A tryptophan on one helix of DNA damage-inducible protein I lay at the heart of our site, with hydrophobic neighbours around it and charged residues along the rim. The binder facing it was a nanobody.

The target sequence: MKIELTIDRMKKLPDGALPALESELLKRLSKQFDDCQLTIKRASNDGLTVFGGDKKEVEHILQETWESADEWFY

The starting nanobody: QVQLQESGGGLVQAGGSLRLTCALSERIIFFYSMGWFRQPPGKEREFVASLISFGGRTHYTDSVKGRFTISRDNAENTLYLQMNSLKTEDTAVYYCAAENSNYAITLGSADYWGQGTQVTVSS

This is the structural model for those sequences.
């Protein structure tokens, strides 16, 4: 399963947020899916693209990870 | 284009409840810090509540703390303000706002605004 997450380049984020998100999100995805490849990059808009899997399940995991950042990003 | 649309305002007696709704178009709602602001008659627009995107923390102005709850339904791409124990001083036009950042939204930092919904609390 291949996952591409784009984050709006204009979005202000705390330093180190995207590398930390990559690590935590891949950890959570690997609990439910085998052979996950995750790419996070800055682009013109926020976006999620999933190849070889259910986008809604991935989006739910992303949402939970993002909204719980106080638990894993400090 | 990013658009915010408020609904759920109306006339309610003091002590009553209302639930305001703000629909976000064309973007994934949990990526945005969002908030509710209000403009009482003859006064400046003021902060009510915020929901920080990254981490999900909430903040409230003192006068609504314990009575109002900000929340989000990401499946419906919708922000809510549950208003309980309403008082006549809660009468205002309520605005939804969003910011493309992971900081608490303020009056000066908001990128997008809704058009407002009137809330009138009668005694």
């Amino acid at each position: 399963m291949k996952i591409e997450l784009t984050i709006d380049r204009m979005k202000k984020l705390p330093d180190g947020a995207l590398p930390a998100l990559e690590s935590e999100l891949l950890k959570r995805l690997s609990k439910q899916f085998d052979d996950c490849q995750l790419t996070i990059k800055r682009a013109s808009n926020d976006g999620l693209t999933v190849f070889g899997g259910d986008k809604k399940e991935v989006e739910h995991i992303l949402q939970e990870t993002w909204e719980s950042a106080d638990e894993w990003f400090y | 284009q990013v658009q915010l649309q408020e609904s759920g305002g109306g006339l309610v007696q003091a002590g009553g409840s209302l639930r305001l709704t703000c629909a976000l178009s064309e973007r994934i709602i949990f990526f945005y810090s969002m908030g509710w602001f209000r403009q009482p008659p003859g006064k400046e627009r003021e902060f009510v509540a915020s929901l920080i995107s990254f981490g999900g923390r909430t903040h409230y102005t003192d006068s609504v703390k314990g009575r109002f709850t900000i929340s989000r339904d990401n499946a419906e791409n919708t922000l809510y303000l549950q208003m309980n124990s309403l008082k006549t001083e809660d009468t205002a036009v309520y605005y939804c706002a969003a910011e493309n950042s992971n900081y608490a939204i303020t009056l000066g930092s908001a990128d997008y605004w809704g058009q407002g919904t009137q809330v009138t609390v009668s005694s």

Every structure and binding outcome here came from prediction rather than experiment. Numbering ran sequentially along each chain, without an antibody scheme.

That tryptophan was the target's W66. At the start, the binder's F30 and F31 in CDR1 and F54 in CDR2 gathered around it, while S53 and G55 hydrogen-bonded to it. The binder's R57 and R72 formed salt bridges with the target's D70 and E67, and CDR3 lay along the target's K11, K12 and L13. Every mutation was made in the nanobody, on the best design so far, which I'll call the working design.

We began with the binder carrying F31->V + S101->W, which was predicted to underperform the starting design. The small valine gave up F31's contacts with the target's I7, K11 and D46. The new CDR3 tryptophan reached those residues instead, but the binder's N100 lost its hydrogen bond to the target's D8. Bulk from another loop apparently did not replace the original arrangement.

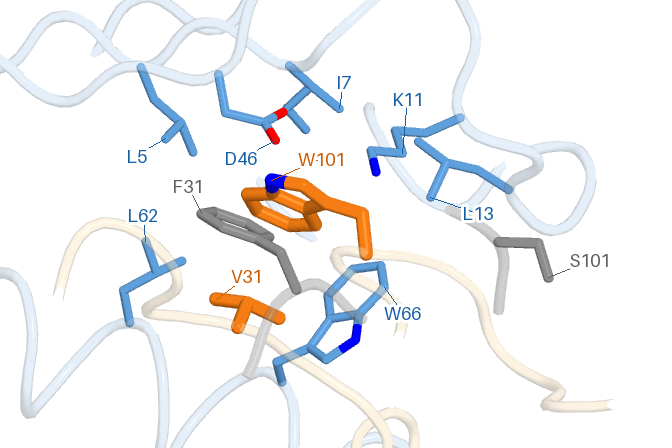
F31->V + S101->W beside the target's I7, K11, D46 and W66, with old side chains gray, new ones orange and target residues blue. Dashes in these pictures mark polar contacts in a single prediction; some don't hold up in repeat predictions, and the text doesn't count them.

It was the F31->L + Y32->F variant that came next, and its predicted binding was stronger than the starting design's. Leucine stayed against the target's D46 and W66 and kept the backbone hydrogen bond to K11, while position 32 still only grazed D46. The binder's N100 gained a backbone bond to the target's K12, and F30 reached E59. Neither mutation could take sole credit, and the pair became the working design.

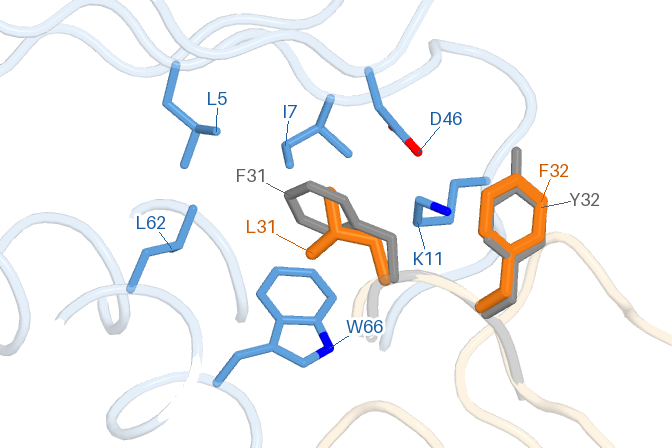
F31->L + Y32->F near the target's K11, D46 and W66.

The L31->F + Y103->G mutant was expected to bind less avidly than the working design. Phenylalanine added contacts with the target's L5, I7 and L62, but glycine in CDR3 gave up the tyrosine's contact with K12. Glycine may also have loosened the loop; either way, fuller packing at 31 was not enough.

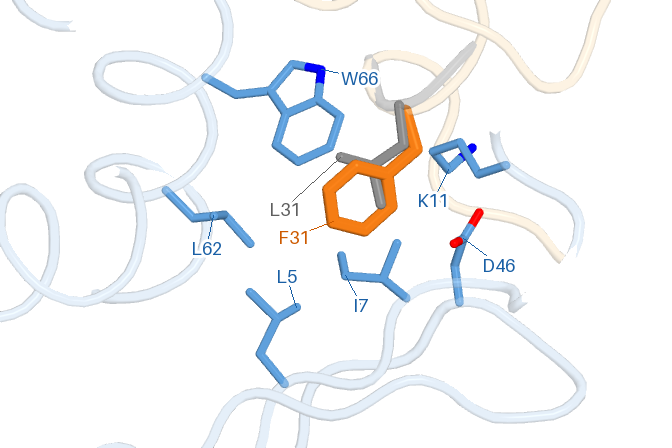
L31->F among the target's L5, I7, L62 and W66.

The predicted effect of L31->W + G55->E on affinity was severely detrimental. No reliable bound arrangement emerged, so there were no new contacts to inspect. Tryptophan may have been too large for the space beside the target's W66, or glutamate may have disturbed CDR2, where glycine had bonded to W66 backbone to backbone.

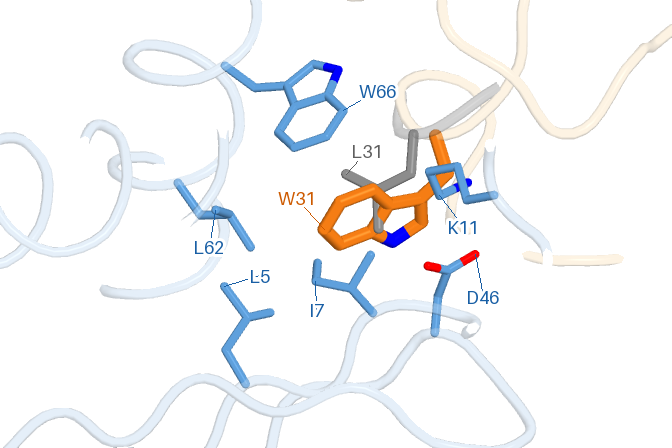
L31->W with the target's I7, K11, D46 and W66.

All told, the L31->M + R57->K variant bound more weakly in the model. Methionine reached the target's L5, I7 and L62, and lysine preserved the salt bridge to D70, although the binder's F30 lost touch with E59. These contacts offered little explanation for the decline.

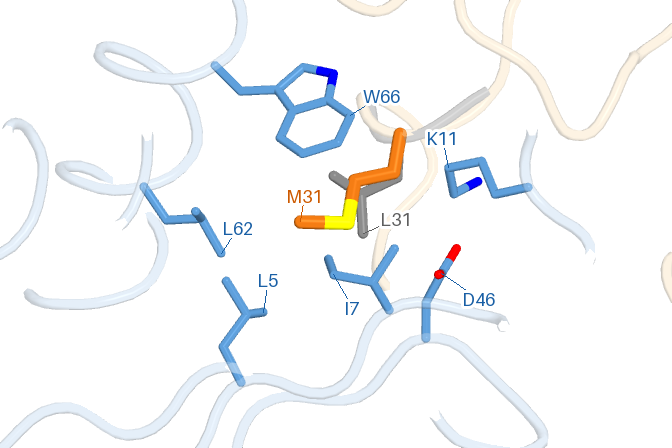
L31->M near the target's L5, I7, L62 and W66.

The binder carrying I28->A + Y103->F was predicted to underperform the working design by a wide margin. In CDR1, isoleucine had rested against the target's G47, whereas alanine merely brushed E59. Phenylalanine at 103 still met the target's K12. Shortening residue 28 may have removed a support for CDR1, though the missing tyrosine hydroxyl could also have mattered.

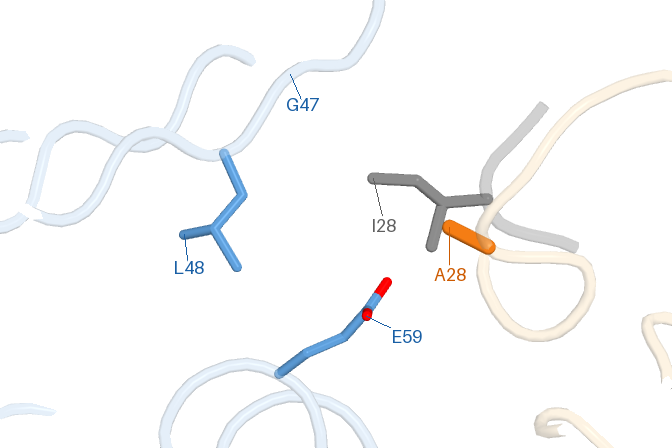
I28->A with the target's G47, L48 and E59.

When L31->F + N102->D was assessed, its computed binding was weaker than the working design's. Phenylalanine picked up the target's I7, and aspartate kept the backbone bond to K12 while adding contact with P14. However, the binder's I28 left the target's G47. Placing a charge against the nonpolar L13 and P14 may have been costly too.

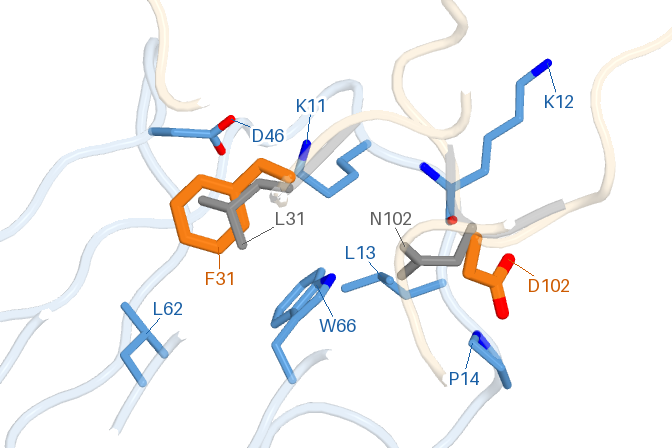
L31->F + N102->D near the target's K11, K12, L13, P14 and W66.

The R57->H + S101->Y mutant was expected to bind far less avidly. Histidine replaced the salt bridge to the target's D70 with a hydrogen bond. Tyrosine only skimmed the target's M10 and K12, and the binder's N100 lost its bond to D8, as it had with tryptophan next door. Both weaker charge pairing and a crowded CDR3 were plausible causes.

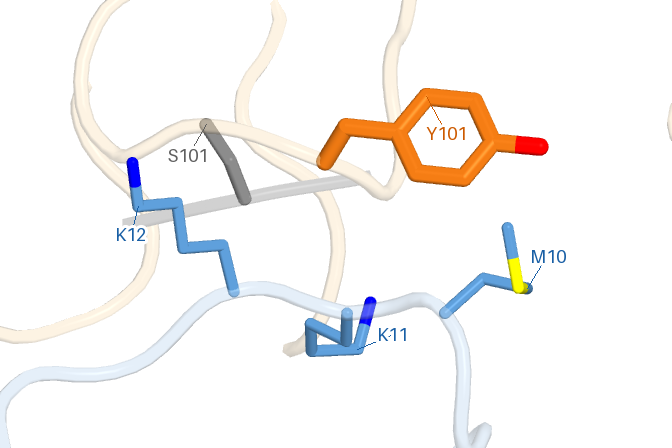
S101->Y beside the target's M10, K11 and K12.

For S53->M + S101->E, the predicted effect on affinity was detrimental. Methionine lay against the target's K11 and W66 and bonded to W66 through its backbone, but lacked serine's hydroxyl. Glutamate formed a salt bridge with the target's K12, yet the binder's N100 again lost D8 and N102 lost L13. An exposed salt bridge competes with water, and perhaps could not repay those losses.

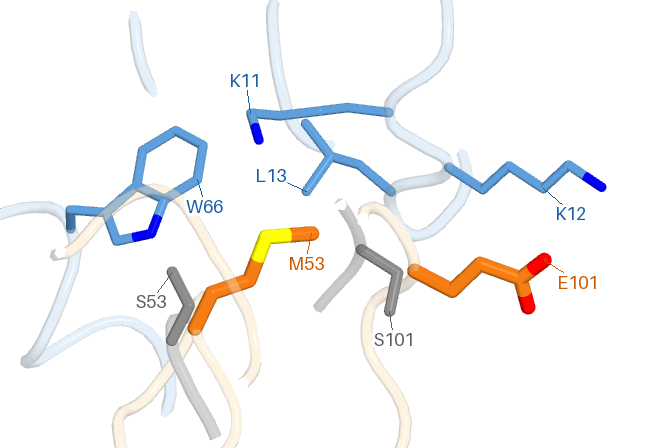
S53->M + S101->E with the target's K11, K12, L13 and W66.

Overall, the F30->V + F32->S variant was modelled as binding more weakly. Phenylalanine at 30 had spanned the target's E59, L62, Q63 and W66, but valine retained only Q63. Serine at 32 remained peripheral, and CDR3 lost its backbone bonds to the target's K12. Valine was probably too short to cover this helix face.

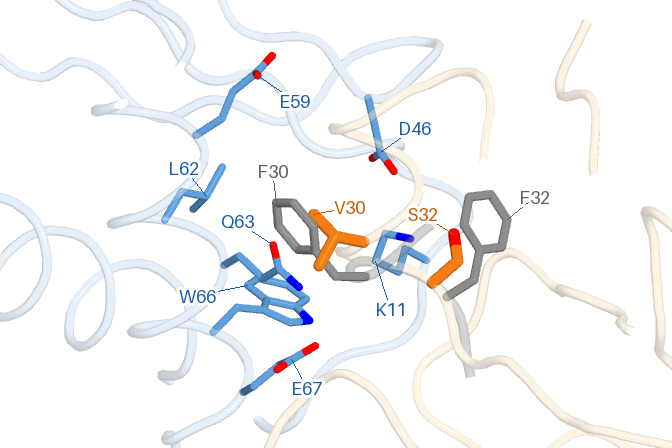
F30->V + F32->S near the target's D46, L62, Q63 and W66.

The binder carrying F30->K + R57->K fell far below the working design in predicted binding. Lysine at 30 abandoned the target's L62 and W66, leaving just a backbone bond to Q63, and this time lysine at 57 did not hold D70. Since the earlier R57->K mutant had declined less, I suspected the charge introduced at a hydrophobic patch, though the accompanying mutations differed.

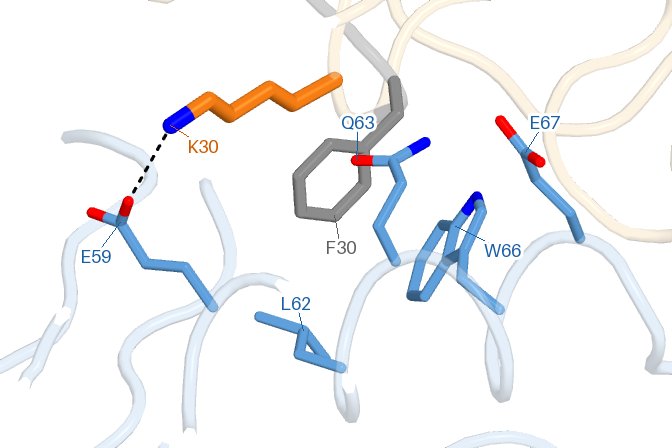
F30->K facing the target's L62, Q63 and W66.

Then came R27->T + F54->M, whose predicted binding was about on par with the working design's. Position 27 made only glancing contact with the target's D46 either way. Methionine lost the target's A17 and F73 but kept W66, A69 and W72, suggesting that a flexible hydrophobic chain could cover the core of this patch. The mutations were not carried forward.

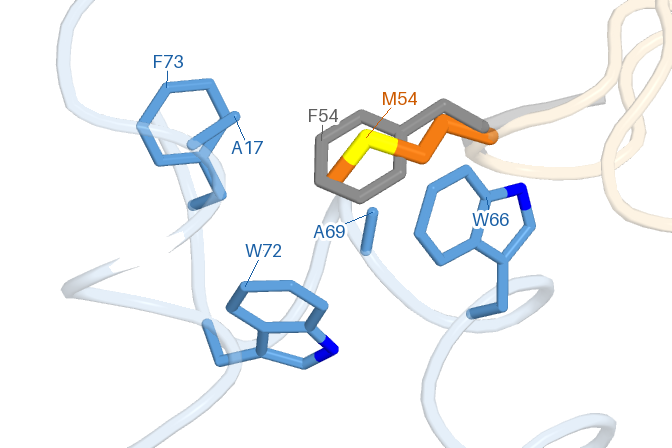
F54->M among the target's A17, W66, A69, W72 and F73.

The I28->N + L31->R mutant was expected to bind less avidly. Asparagine traded contact with the target's G47 for a hydrogen bond to D46. Arginine left K11, D46 and W66 for Q63 and a salt bridge with E67, while the binder's I29 and F30 took new partners. CDR1 seemed to have rearranged to accommodate the polar side chains, at the expense of its original fit.

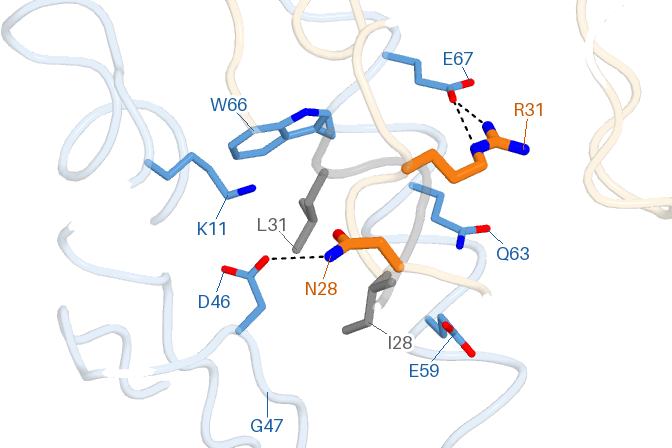
I28->N + L31->R with the target's D46, G47, Q63, W66 and E67.

The computed effect of N100->E + Y103->F was strongly detrimental. Asparagine had hydrogen-bonded to the target's D8, K11 and K12. Glutamate made a salt bridge to K11 but sat close to the acidic D8 and D46, making repulsion a likely cost. Phenylalanine kept its contact with K12, but Y103->F had now appeared in two steep declines and could not be cleared.

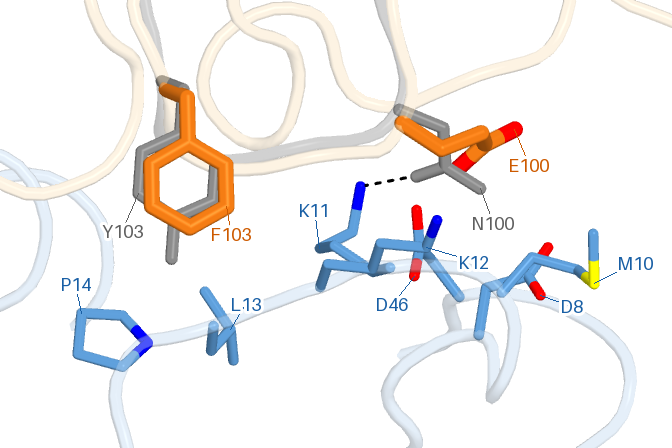
N100->E + Y103->F near the target's D8, K11, K12 and D46.

Taken together, F30->I + Y103->N gave stronger predicted binding. Isoleucine lost the target's E59 but, unlike valine or lysine, kept L62, Q63 and the contacts with W66. Asparagine at 103 had no lasting partner, so touching the target's K12 from there appeared dispensable. Meanwhile the binder's R27 formed salt bridges with the target's D8 and D46, which may have outweighed some lost hydrogen bonds elsewhere. This became the working design.

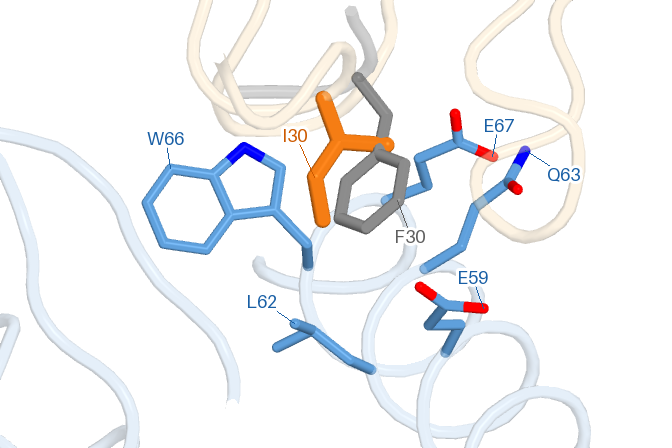
F30->I against the target's L62, Q63 and W66.

The binder carrying L31->F + S101->G was predicted to outperform that working design. Phenylalanine extended to the target's L5 while retaining I7, D46 and W66, and glycine kept serine's backbone bond to K11. The binder's I28 and N100 gained backbone bonds to the target's D46 and K11 respectively, although N100 lost D8. Because L31->F had twice appeared in weaker mutants, any benefit seemed to depend on context, perhaps on glycine letting CDR3 settle. Both mutations were kept.

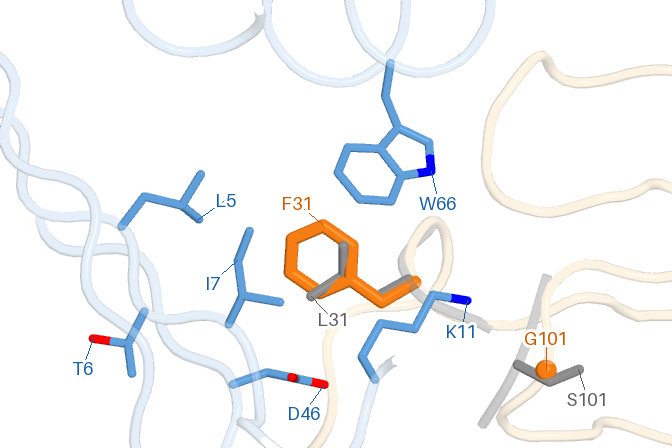
L31->F + S101->G near the target's L5, I7, K11, D46 and W66.

That mutant was the best overall, with far stronger predicted binding than the start and a moderately confident modelled interface. Position 31 had returned to phenylalanine, leaving F30->I + Y32->F + S101->G + Y103->N as the net change.

The final sequence: QVQLQESGGGLVQAGGSLRLTCALSERIIIFFSMGWFRQPPGKEREFVASLISFGGRTHYTDSVKGRFTISRDNAENTLYLQMNSLKTEDTAVYYCAAENGNNAITLGSADYWGQGTQVTVSS

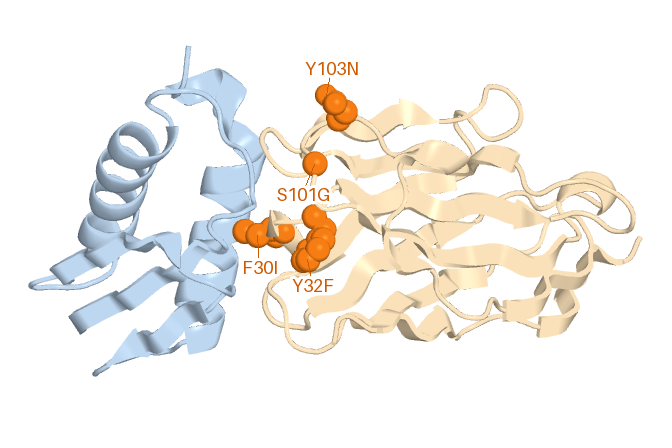
The whole final complex, with the target pale blue, the binder pale orange and side chains differing from the start as orange spheres.

So what did this target want? Remembering that mutations always came in pairs, the predictions favored a hydrophobic collar around its W66. That meant isoleucine or phenylalanine at binder position 30, against the target's L62 and Q63, and phenylalanine or leucine at 31, toward I7 and D46. Phenylalanine at 54 covered the target's A69 and W72, with methionine apparently tolerated.

Around that collar, they favored keeping the binder's I28 against the target's G47, and S53 and G55 hydrogen-bonded to W66. Arginines at binder positions 27, 57 and 72 met the acidic rim at D8 and D46, D70, and E67 respectively, while framework residues 73 to 76 lay along the target's helix from K56 to Q63. CDR3 fared best with neutral asparagines at 100 and 102 and glycine at 101, hydrogen-bonding to the target's K11 and K12.

The predictions disfavored mutants with a short side chain at binder position 30, positive charge at 30 or 31, bulk at 101, or acids at 100 to 102, even when these brought a new salt bridge.